Interviewer: The target is a glutathione transferase from Steroidobacter agaridevorans: MKLYGHFISVTTLQVVTLLCAKNHRAELVIVDVFAREQKKPQHLARHPFGHIPVIEDDGFWLYETHAILRYLDARLPGPLHSPTVLRDRARMDQWLCIEQNYLVPAAKKIMARDYAKMMGQPDPGEGIVEAGKRELPVALDQFGAWIANKPYVAGDTFSLADICWWAMLRQMSQMKPLDDSRILPWWTRVDGRTECRQAVEILASADPGPRL

The starting design is a 76-residue minibinder: MVTLKEIAENLLEILEEDGLDNNKDVIKKFKILAKLAEENSDDPKIQRKIAKLIYEIIKSSGFSGIAALFQFAISD

Predicted complex (target, then binder):
């Protein structure tokens, strides 16, 4: 199995965290995002939207992080991180959708002008940044209200929703999501897990070197 | 299409606007990156050094806005 990713990618961290939870080894193939390798024809044939991560498993190519996580959780031996109880699984799926549709887009909007400037792209304007600044607090408040008195997002068991929210909030420190007293206990619990520590260390120890 | 040099120059502008960390290693790497970007070299060895410096600055930033920018740009 090959994982096409990068050590700075939060979504690569999400996949590596699940692999650690499964005690599984994959070959980490570094995509040189600073040389824009993800936008070149070879990678566009693997991910038509020019993003990471991508997996290859015995000739099976798959992109979209949430799809990758669900595939690997079912495919690999070891404990399931998708609840078997229907309503707990529905909560996992709900909060995976909220992360993808409300959390990540709001954060992207806040960073949109700085990203465009870095990439030499046209300024998307202040309106998109203002929209993100209105949307992000709503997503974080809904998560805070949900997680305040729960050990994990889907209830009593650690799941794919915890992996995705933990990794994403870990990256959003400048937006101060961990200043919320409802979120911090859950985040500290998840961050202290062996698989989360191992995944952070694996990516921290990666030395891709730039490829030009 | 944006070049690696253009990315480096734009990153330097963002860091100057947001302020530098008090991390001496980040400040040192920032100064080296600024010098190499000013030289405007097409030499593959220089471009590889620019890419490595961008990577090391972002790695050292942790939860900085610069790391967030790259993660949102490259991630699903």
């Amino acid at each position: 199995m090959k994982l096409y990713g990068h050590f700075i990618s939060v979504t690569t961290l999400q996949v590596v965290t699940l692999l650690c939870a499964k005690n599984h080894r994959a070959e980490l193939v570094i995509v040189d995002v600073f040389a824009r390798e993800q936008k070149k024809p070879q990678h566009l044939a693997r991910h038509p939207f020019g993003h990471i991560p991508v997996i290859e498993d015995d000739g099976f190519w798959l992109y979209e992080t949430h799809a990758i996580l669900r595939y690997l959780d079912a495919r690999l031996p070891g404990p399931l991180h998708s609840p078997t109880v229907l309503r707990d699984r529905a909560r996992m799926d709900q909060w995976l959708c909220i992360e993808q549709n409300y959390l990540v887009p709001a954060a992207k909007k806040i960073m949109a002008r700085d990203y465009a400037k870095m990439m030499g792209q046209p300024d998307p304007g202040e309106g998109i940044v203002e929209a993100g600044k209105r949307e992000l607090p709503v997503a974080l408040d809904q998560f805070g209200a949900w997680i305040a008195n729960k050990p994990y997002v889907a209830g009593d068991t650690f799941s794919l929703a915890d992996i995705c929210w933990w990794a994403m909030l870990r990256q959003m420190s400048q937006m101060k999501p961990l200043d919320d007293s409802r979120i911090l206990p859950w985040w500290t619990r998840v961050d202290g897990r062996t698989e989360c520590r191992q995944a952070v260390e694996i990516l921290a120890s990666a030395d891709p070197g730039p490829r030009l | 299409m944006v070049t690696l040099k253009e990315i480096a120059e734009n990153l330097l502008e963002i860091l100057e606007e947001d302020g530098l960390d008090n991390n001496k290693d980040v400040i040192k790497k920032f100064k080296i990156l600024a010098k190499l970007a000013e030289e405007n070299s097409d030499d593959p060895k220089i471009q590889r050094k620019i890419a490595k410096l961008i990577y090391e600055i972002i790695k050292s930033s942790g939860f900085s806005g610069i790391a967030a920018l790259f993660q949102f740009a490259i991630s699903d």

What is the site like?

Designer: It combines exposed hydrophobic side chains, including the target's Ile8, Phe34 and Met118, with charged ones such as Asp114 and Lys117. Every structure and outcome here is a computed prediction, with no assay behind it. The starting binder, our first working design, has no reliably predicted position on the target.

Interviewer: What happens with phenylalanine in place of both Ile14 and Ser64?

Designer: Predicted affinity falls. These positions lie in the binder's first and fourth helices, but neither design docks convincingly, so contacts cannot explain the loss.

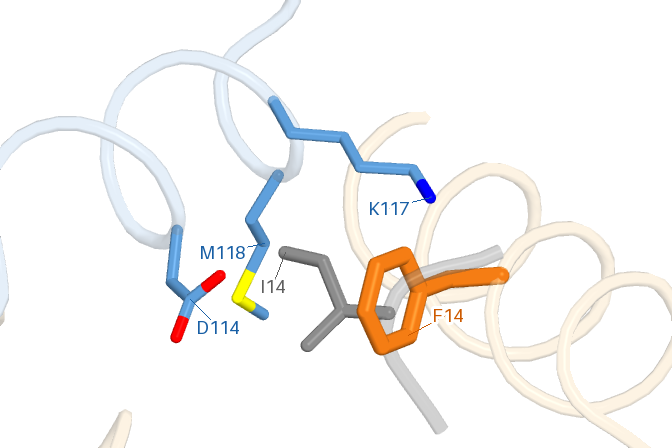
Phenylalanine in place of Ile14, with the old side chain gray, the new one orange, and the target's Asp114, Lys117 and Met118 blue. Only one of the repeated predictions is pictured each time, with dashes for its possible hydrogen bonds; the text follows the consensus of the predictions, so the two can differ.

Interviewer: And tryptophan in place of Glu6, with valine in place of Phe72?

Designer: That is a predicted loss. The first helix gains an aromatic ring and the fourth loses one, while the binder's placement stays uncertain.

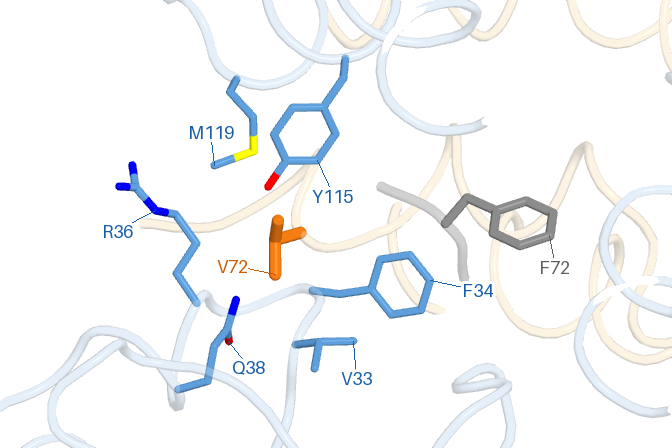
Valine in place of Phe72, shown with the target's Phe34, Tyr115 and Met119.

Interviewer: What about methionine in place of Asn10 and leucine in place of Phe70?

Designer: Predicted affinity falls here too. Both new side chains, in the first and fourth helices respectively, are hydrophobic, but there is no dependable interface to interpret.

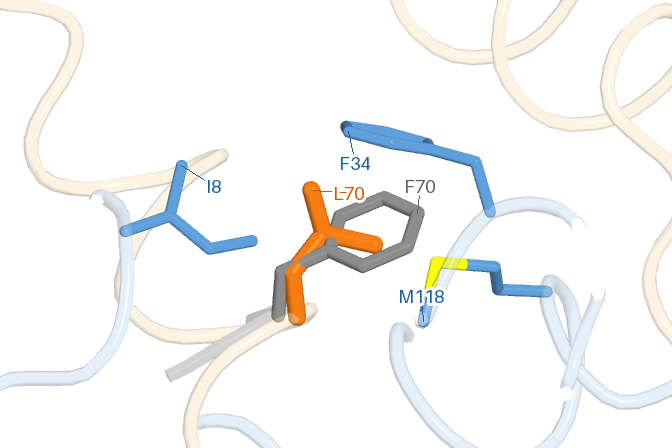
Leucine in place of Phe70, shown with the target's Ile8, Phe34 and Met118.

Interviewer: Suppose we have histidine in place of Phe72 and glutamine in place of Asp76.

Designer: The mutant shows a predicted loss. The ring at 72 becomes more polar and the binder's tail loses a negative charge, with the docking still unresolved.

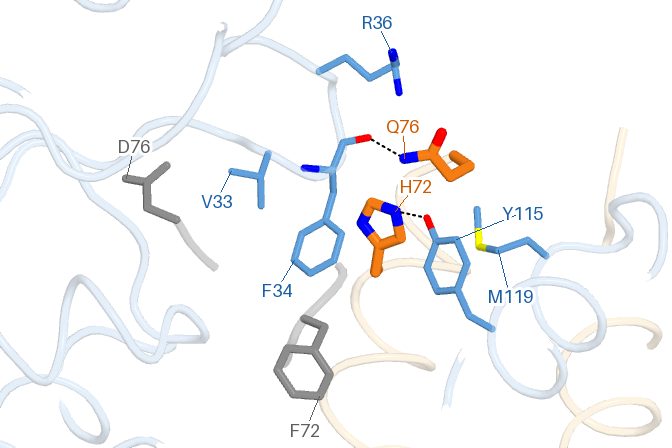
Histidine in place of Phe72 and glutamine in place of Asp76, shown with the target's Phe34, Arg36 and Tyr115.

Interviewer: And glutamine in place of Asp76, paired with tyrosine in place of Ala67?

Designer: Predicted affinity is about unchanged. A larger side chain in the fourth helix and a neutral one at the tail leave the binder unplaced. The starting sequence remains the working design.

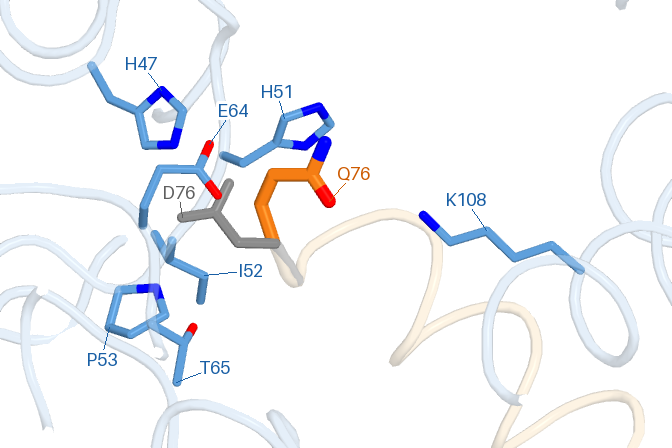
Glutamine in place of Asp76, shown with the target's His51, Ile52 and Lys108.

Interviewer: How about leucine in place of Arg48 and serine in place of Phe63?

Designer: Predicted affinity rises sharply, and this becomes the working design. The binder now has a credible pose, with Leu48, in its third helix, resting against the target's Ile30, Asp32 and Pro208. Ser63, in a loop, makes no lasting contact. Leucine plausibly suits the isoleucine and proline better than a charged arginine does, though either substitution could be responsible.

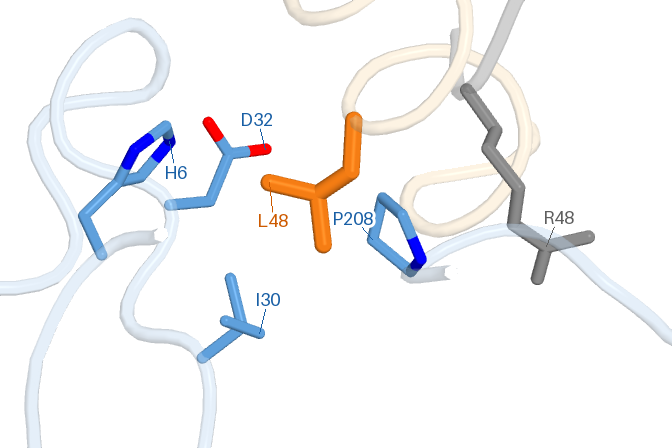
Leucine in place of Arg48, shown with the target's Ile30, Asp32 and Pro208.

Interviewer: What does alanine in place of Ile74 do?

Designer: It brings a predicted gain and is carried forward. From the fourth helix, isoleucine touches the target's His6, Ile8, Ser9, Val33, Phe34 and Ile52, while alanine keeps only Ile8 and Phe34. Elsewhere, the binder's Ser75 gains a hydrogen bond to the backbone of the target's Val10, and its Lys45 meets the target's Pro210. I infer that a smaller side chain lets the binder seat better.

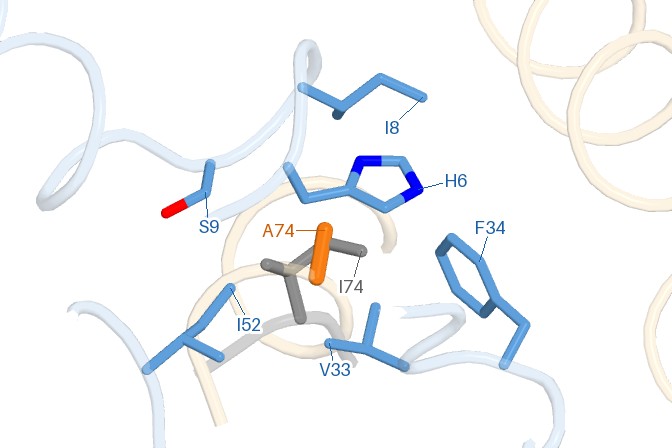
Alanine in place of Ile74, shown with the target's Ile8, Phe34 and Ile52.

Interviewer: And serine in place of Met1, with methionine in place of Leu48?

Designer: Predicted affinity holds steady, so the working design stays. Met48 reaches the same target residues as leucine, suggesting that either hydrophobic chain fits. At the binder's tip, Ser1 gives up methionine's contact with the target's Arg36, and Lys45 leaves the target's Pro210, at no evident net cost.

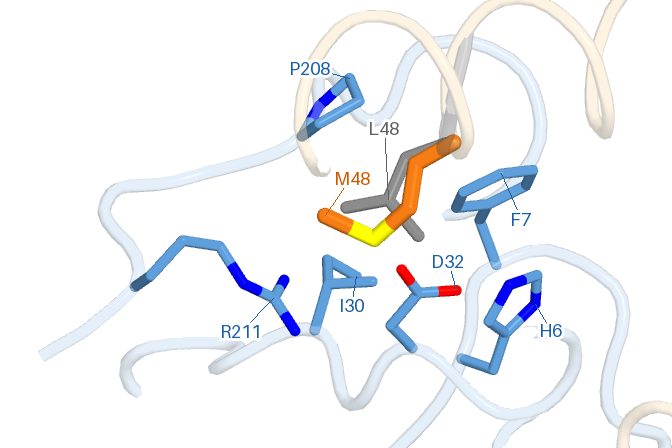
Methionine in place of Leu48, shown with the target's Ile30, Asp32 and Pro208.

Interviewer: What about glutamate in place of Ile14 and tyrosine in place of Leu53?

Designer: The predicted loss is large. Ile14 lies against the target's Lys117 and Met118. Glutamate forms a salt bridge with that lysine, but loses the methionine and sits near the target's negative Asp114. In the third helix, Leu53 only grazes the target's Leu212, and tyrosine finds no stable partner. Repulsion and lost packing may outweigh the salt bridge, although the tyrosine could also contribute.

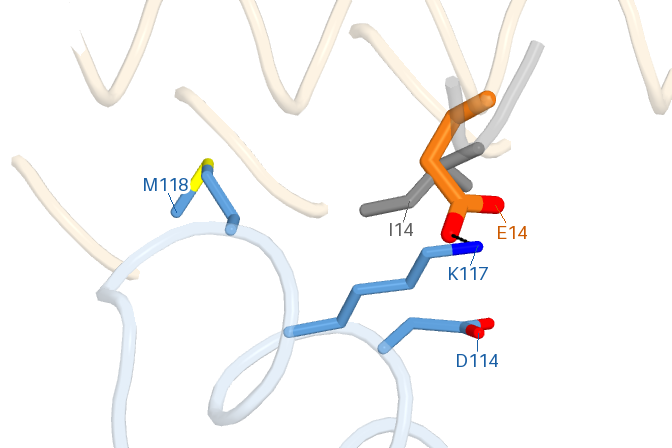
Glutamate in place of Ile14, shown with the target's Asp114, Lys117 and Met118.

Interviewer: And alanine in place of Leu11, with serine in place of Gly65?

Designer: There is no real change in predicted affinity, and neither is kept. Ala11, in the first helix, still touches the target's Met118. In the fourth, Gly65 only brushes the target's Met111 and Gln174, whereas Ser65 settles against Gln174, as does the neighboring Ser64. The binder's Gln71, however, loses its hydrogen bond to the backbone of the target's Ile8. These changes may offset each other.

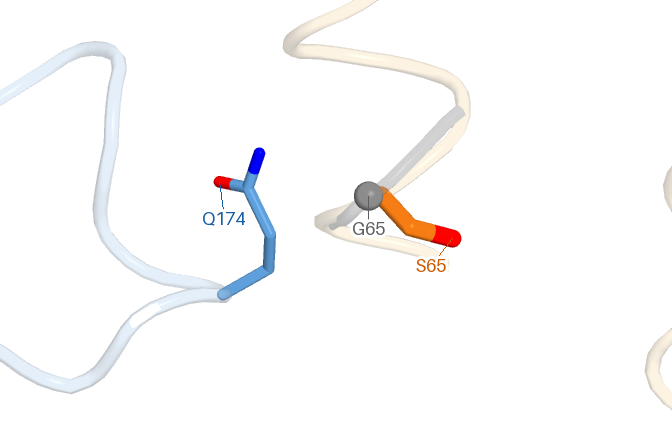
Serine in place of Gly65, shown with the target's Gln174.

Interviewer: What follows from glutamine in place of Ile7 and asparagine in place of Leu48?

Designer: Predicted affinity falls steeply, and the pose becomes unreliable. In the working design, Ile7 of the first helix nestles against the target's Phe34, Met118 and Met119, while Leu48 covers the patch around Ile30. Polar amides probably suit these oily surfaces poorly, but I cannot divide the loss between them.

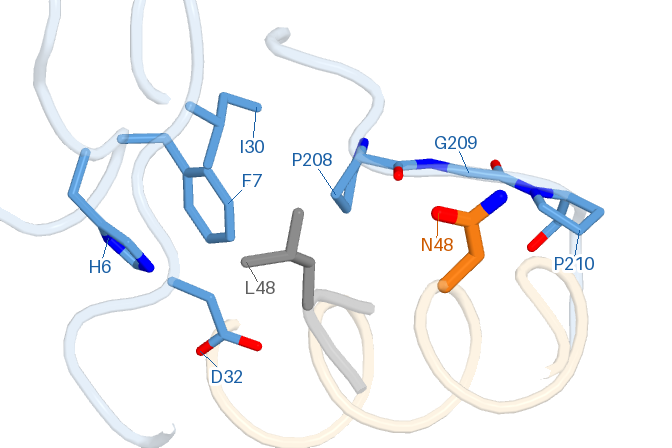
Asparagine in place of Leu48, shown with the target's Ile30, Asp32 and Pro208.

Interviewer: How about tyrosine in place of Ile46 and leucine in place of Gln47?

Designer: That gives a large predicted loss. In the third helix, Ile46 leans on the target's Leu212, and Gln47 just reaches its Asp32. Neither replacement holds a target contact, and the binder's Lys45 loses Pro210 too. The pair may disturb how this helix meets the target's tail.

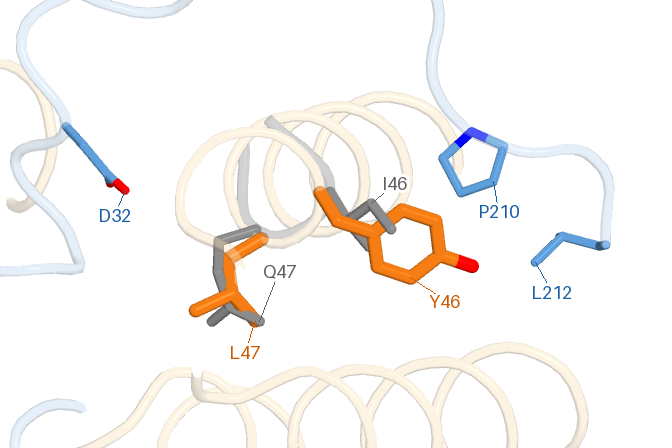
Tyrosine in place of Ile46 and leucine in place of Gln47, shown with the target's Asp32, Pro210 and Leu212.

Interviewer: And arginine in place of Ala74?

Designer: Predicted affinity falls. Alanine's contacts with the target's Ile8 and Phe34 give way to contacts with Met168 and Lys108, putting positive charge beside positive charge. The binder's Gln71 also loses its packing and hydrogen bond with the target's Ile8, and its Phe72 loses Lys108. Since alanine outperforms isoleucine as well, bulk seems unwelcome here, with repulsion a likely extra cost.

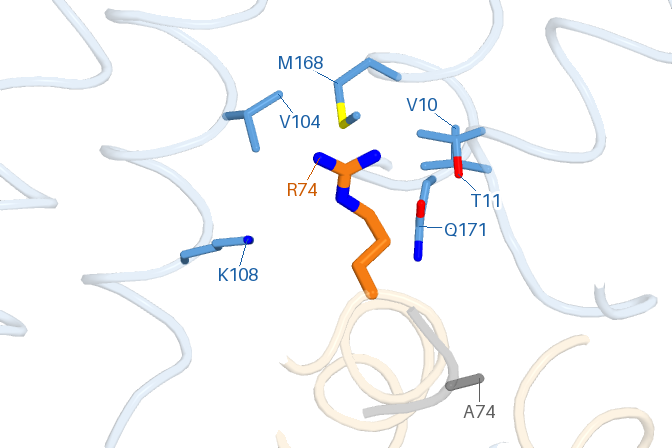
Arginine in place of Ala74, shown with the target's Lys108 and Met168.

Interviewer: What about arginine in place of Leu48 and methionine in place of Leu69?

Designer: A large predicted loss follows, and the binder no longer docks convincingly. Leu69, in the fourth helix, had fitted against the target's Met111, Asp114, Tyr115 and Met118. Methionine is the more conservative replacement, so I suspect the charge restored at 48. That agrees with the other mutants at 48, though none isolates the position.

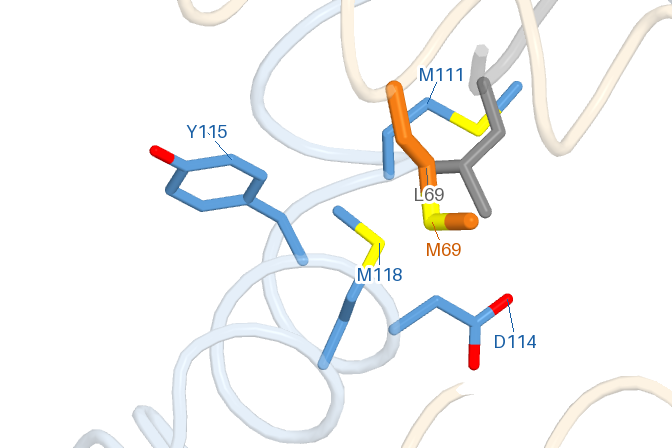
Methionine in place of Leu69, shown with the target's Met111, Asp114, Tyr115 and Met118.

Interviewer: And methionine in place of Phe70, with glutamine in place of Asp76?

Designer: Predicted affinity rises, making this the working design. Met70 keeps phenylalanine's contact with the target's Phe34 but loses Ile8. Asp76 had hydrogen bonded to the target's His51 and Tyr115; Gln76 bonds through its backbone to Lys39 and His51, and lies against Tyr115. Meanwhile, the binder's Leu69 loses Met111, Ala73 loses Phe34, and Gln71 loses its bond to Ile8. The contacts do not clearly explain the gain, and glutamine's earlier appearances, in undocked binders, cannot assign the credit.

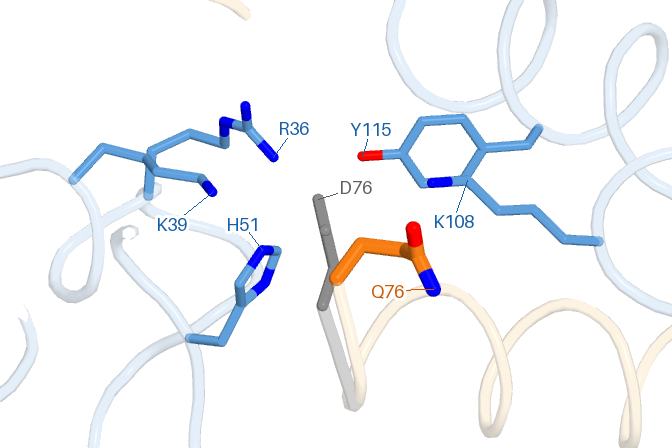
Glutamine in place of Asp76, shown with the target's Lys39, His51 and Tyr115.

Interviewer: What does alanine in place of Leu11 do alone?

Designer: It causes a predicted loss and is dropped. Leucine reaches the target's Met118, but alanine now does not, even though the binder's Ile14 picks up Asp114 and its Ala73 regains Phe34. The longer chain probably helps cover Met118. In the earlier mutant alanine kept that contact, so its cost may depend on the accompanying residues.

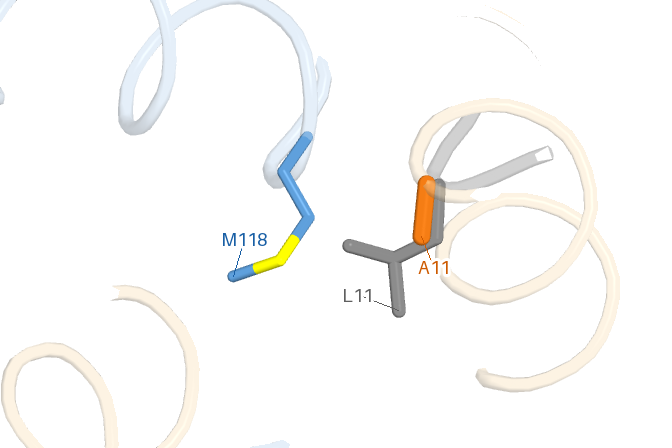
Alanine in place of Leu11, shown with the target's Met118.

Interviewer: Which design is best overall?

Designer: The one carrying Leu48, Ser63, Met70, Ala74 and Gln76, with a large predicted gain over the start and a confidently modelled interface: MVTLKEIAENLLEILEEDGLDNNKDVIKKFKILAKLAEENSDDPKIQLKIAKLIYEIIKSSGSSGIAALMQFAASQ

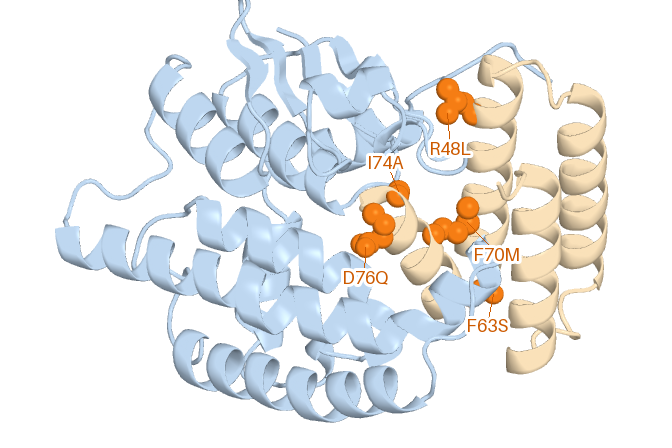
The whole final complex, with the target pale blue, the binder pale orange, and side chains that differ from the start as orange spheres.

Interviewer: What does this target want from a binder?

Designer: The predictions favor hydrophobic contacts from three helices, with polar ones alongside. In the first, Ile7, Leu11 and Ile14 gather around the target's Met118, while Glu13 and Glu17 form salt bridges with its Lys117. In the third, leucine or methionine at 48 covers the target's Ile30 and Pro208, Ile46 meets its Leu212, and Lys49 pairs with its Asp207. In the fourth, Leu69 and Phe72 lie against the target's Tyr115, Met70 touches its Phe34, and a small residue at 74 fits beside its Ile8. At the tail, Gln76 offers backbone hydrogen bonds.

The predictions disfavor bulk or positive charge at 74 and, in the final design, shortening Leu11. With less certainty, because these substitutions come in pairs, they also argue against polar or charged side chains at 7 and 48, glutamate at 14 near the target's Asp114, and tyrosine at 46 with leucine at 47.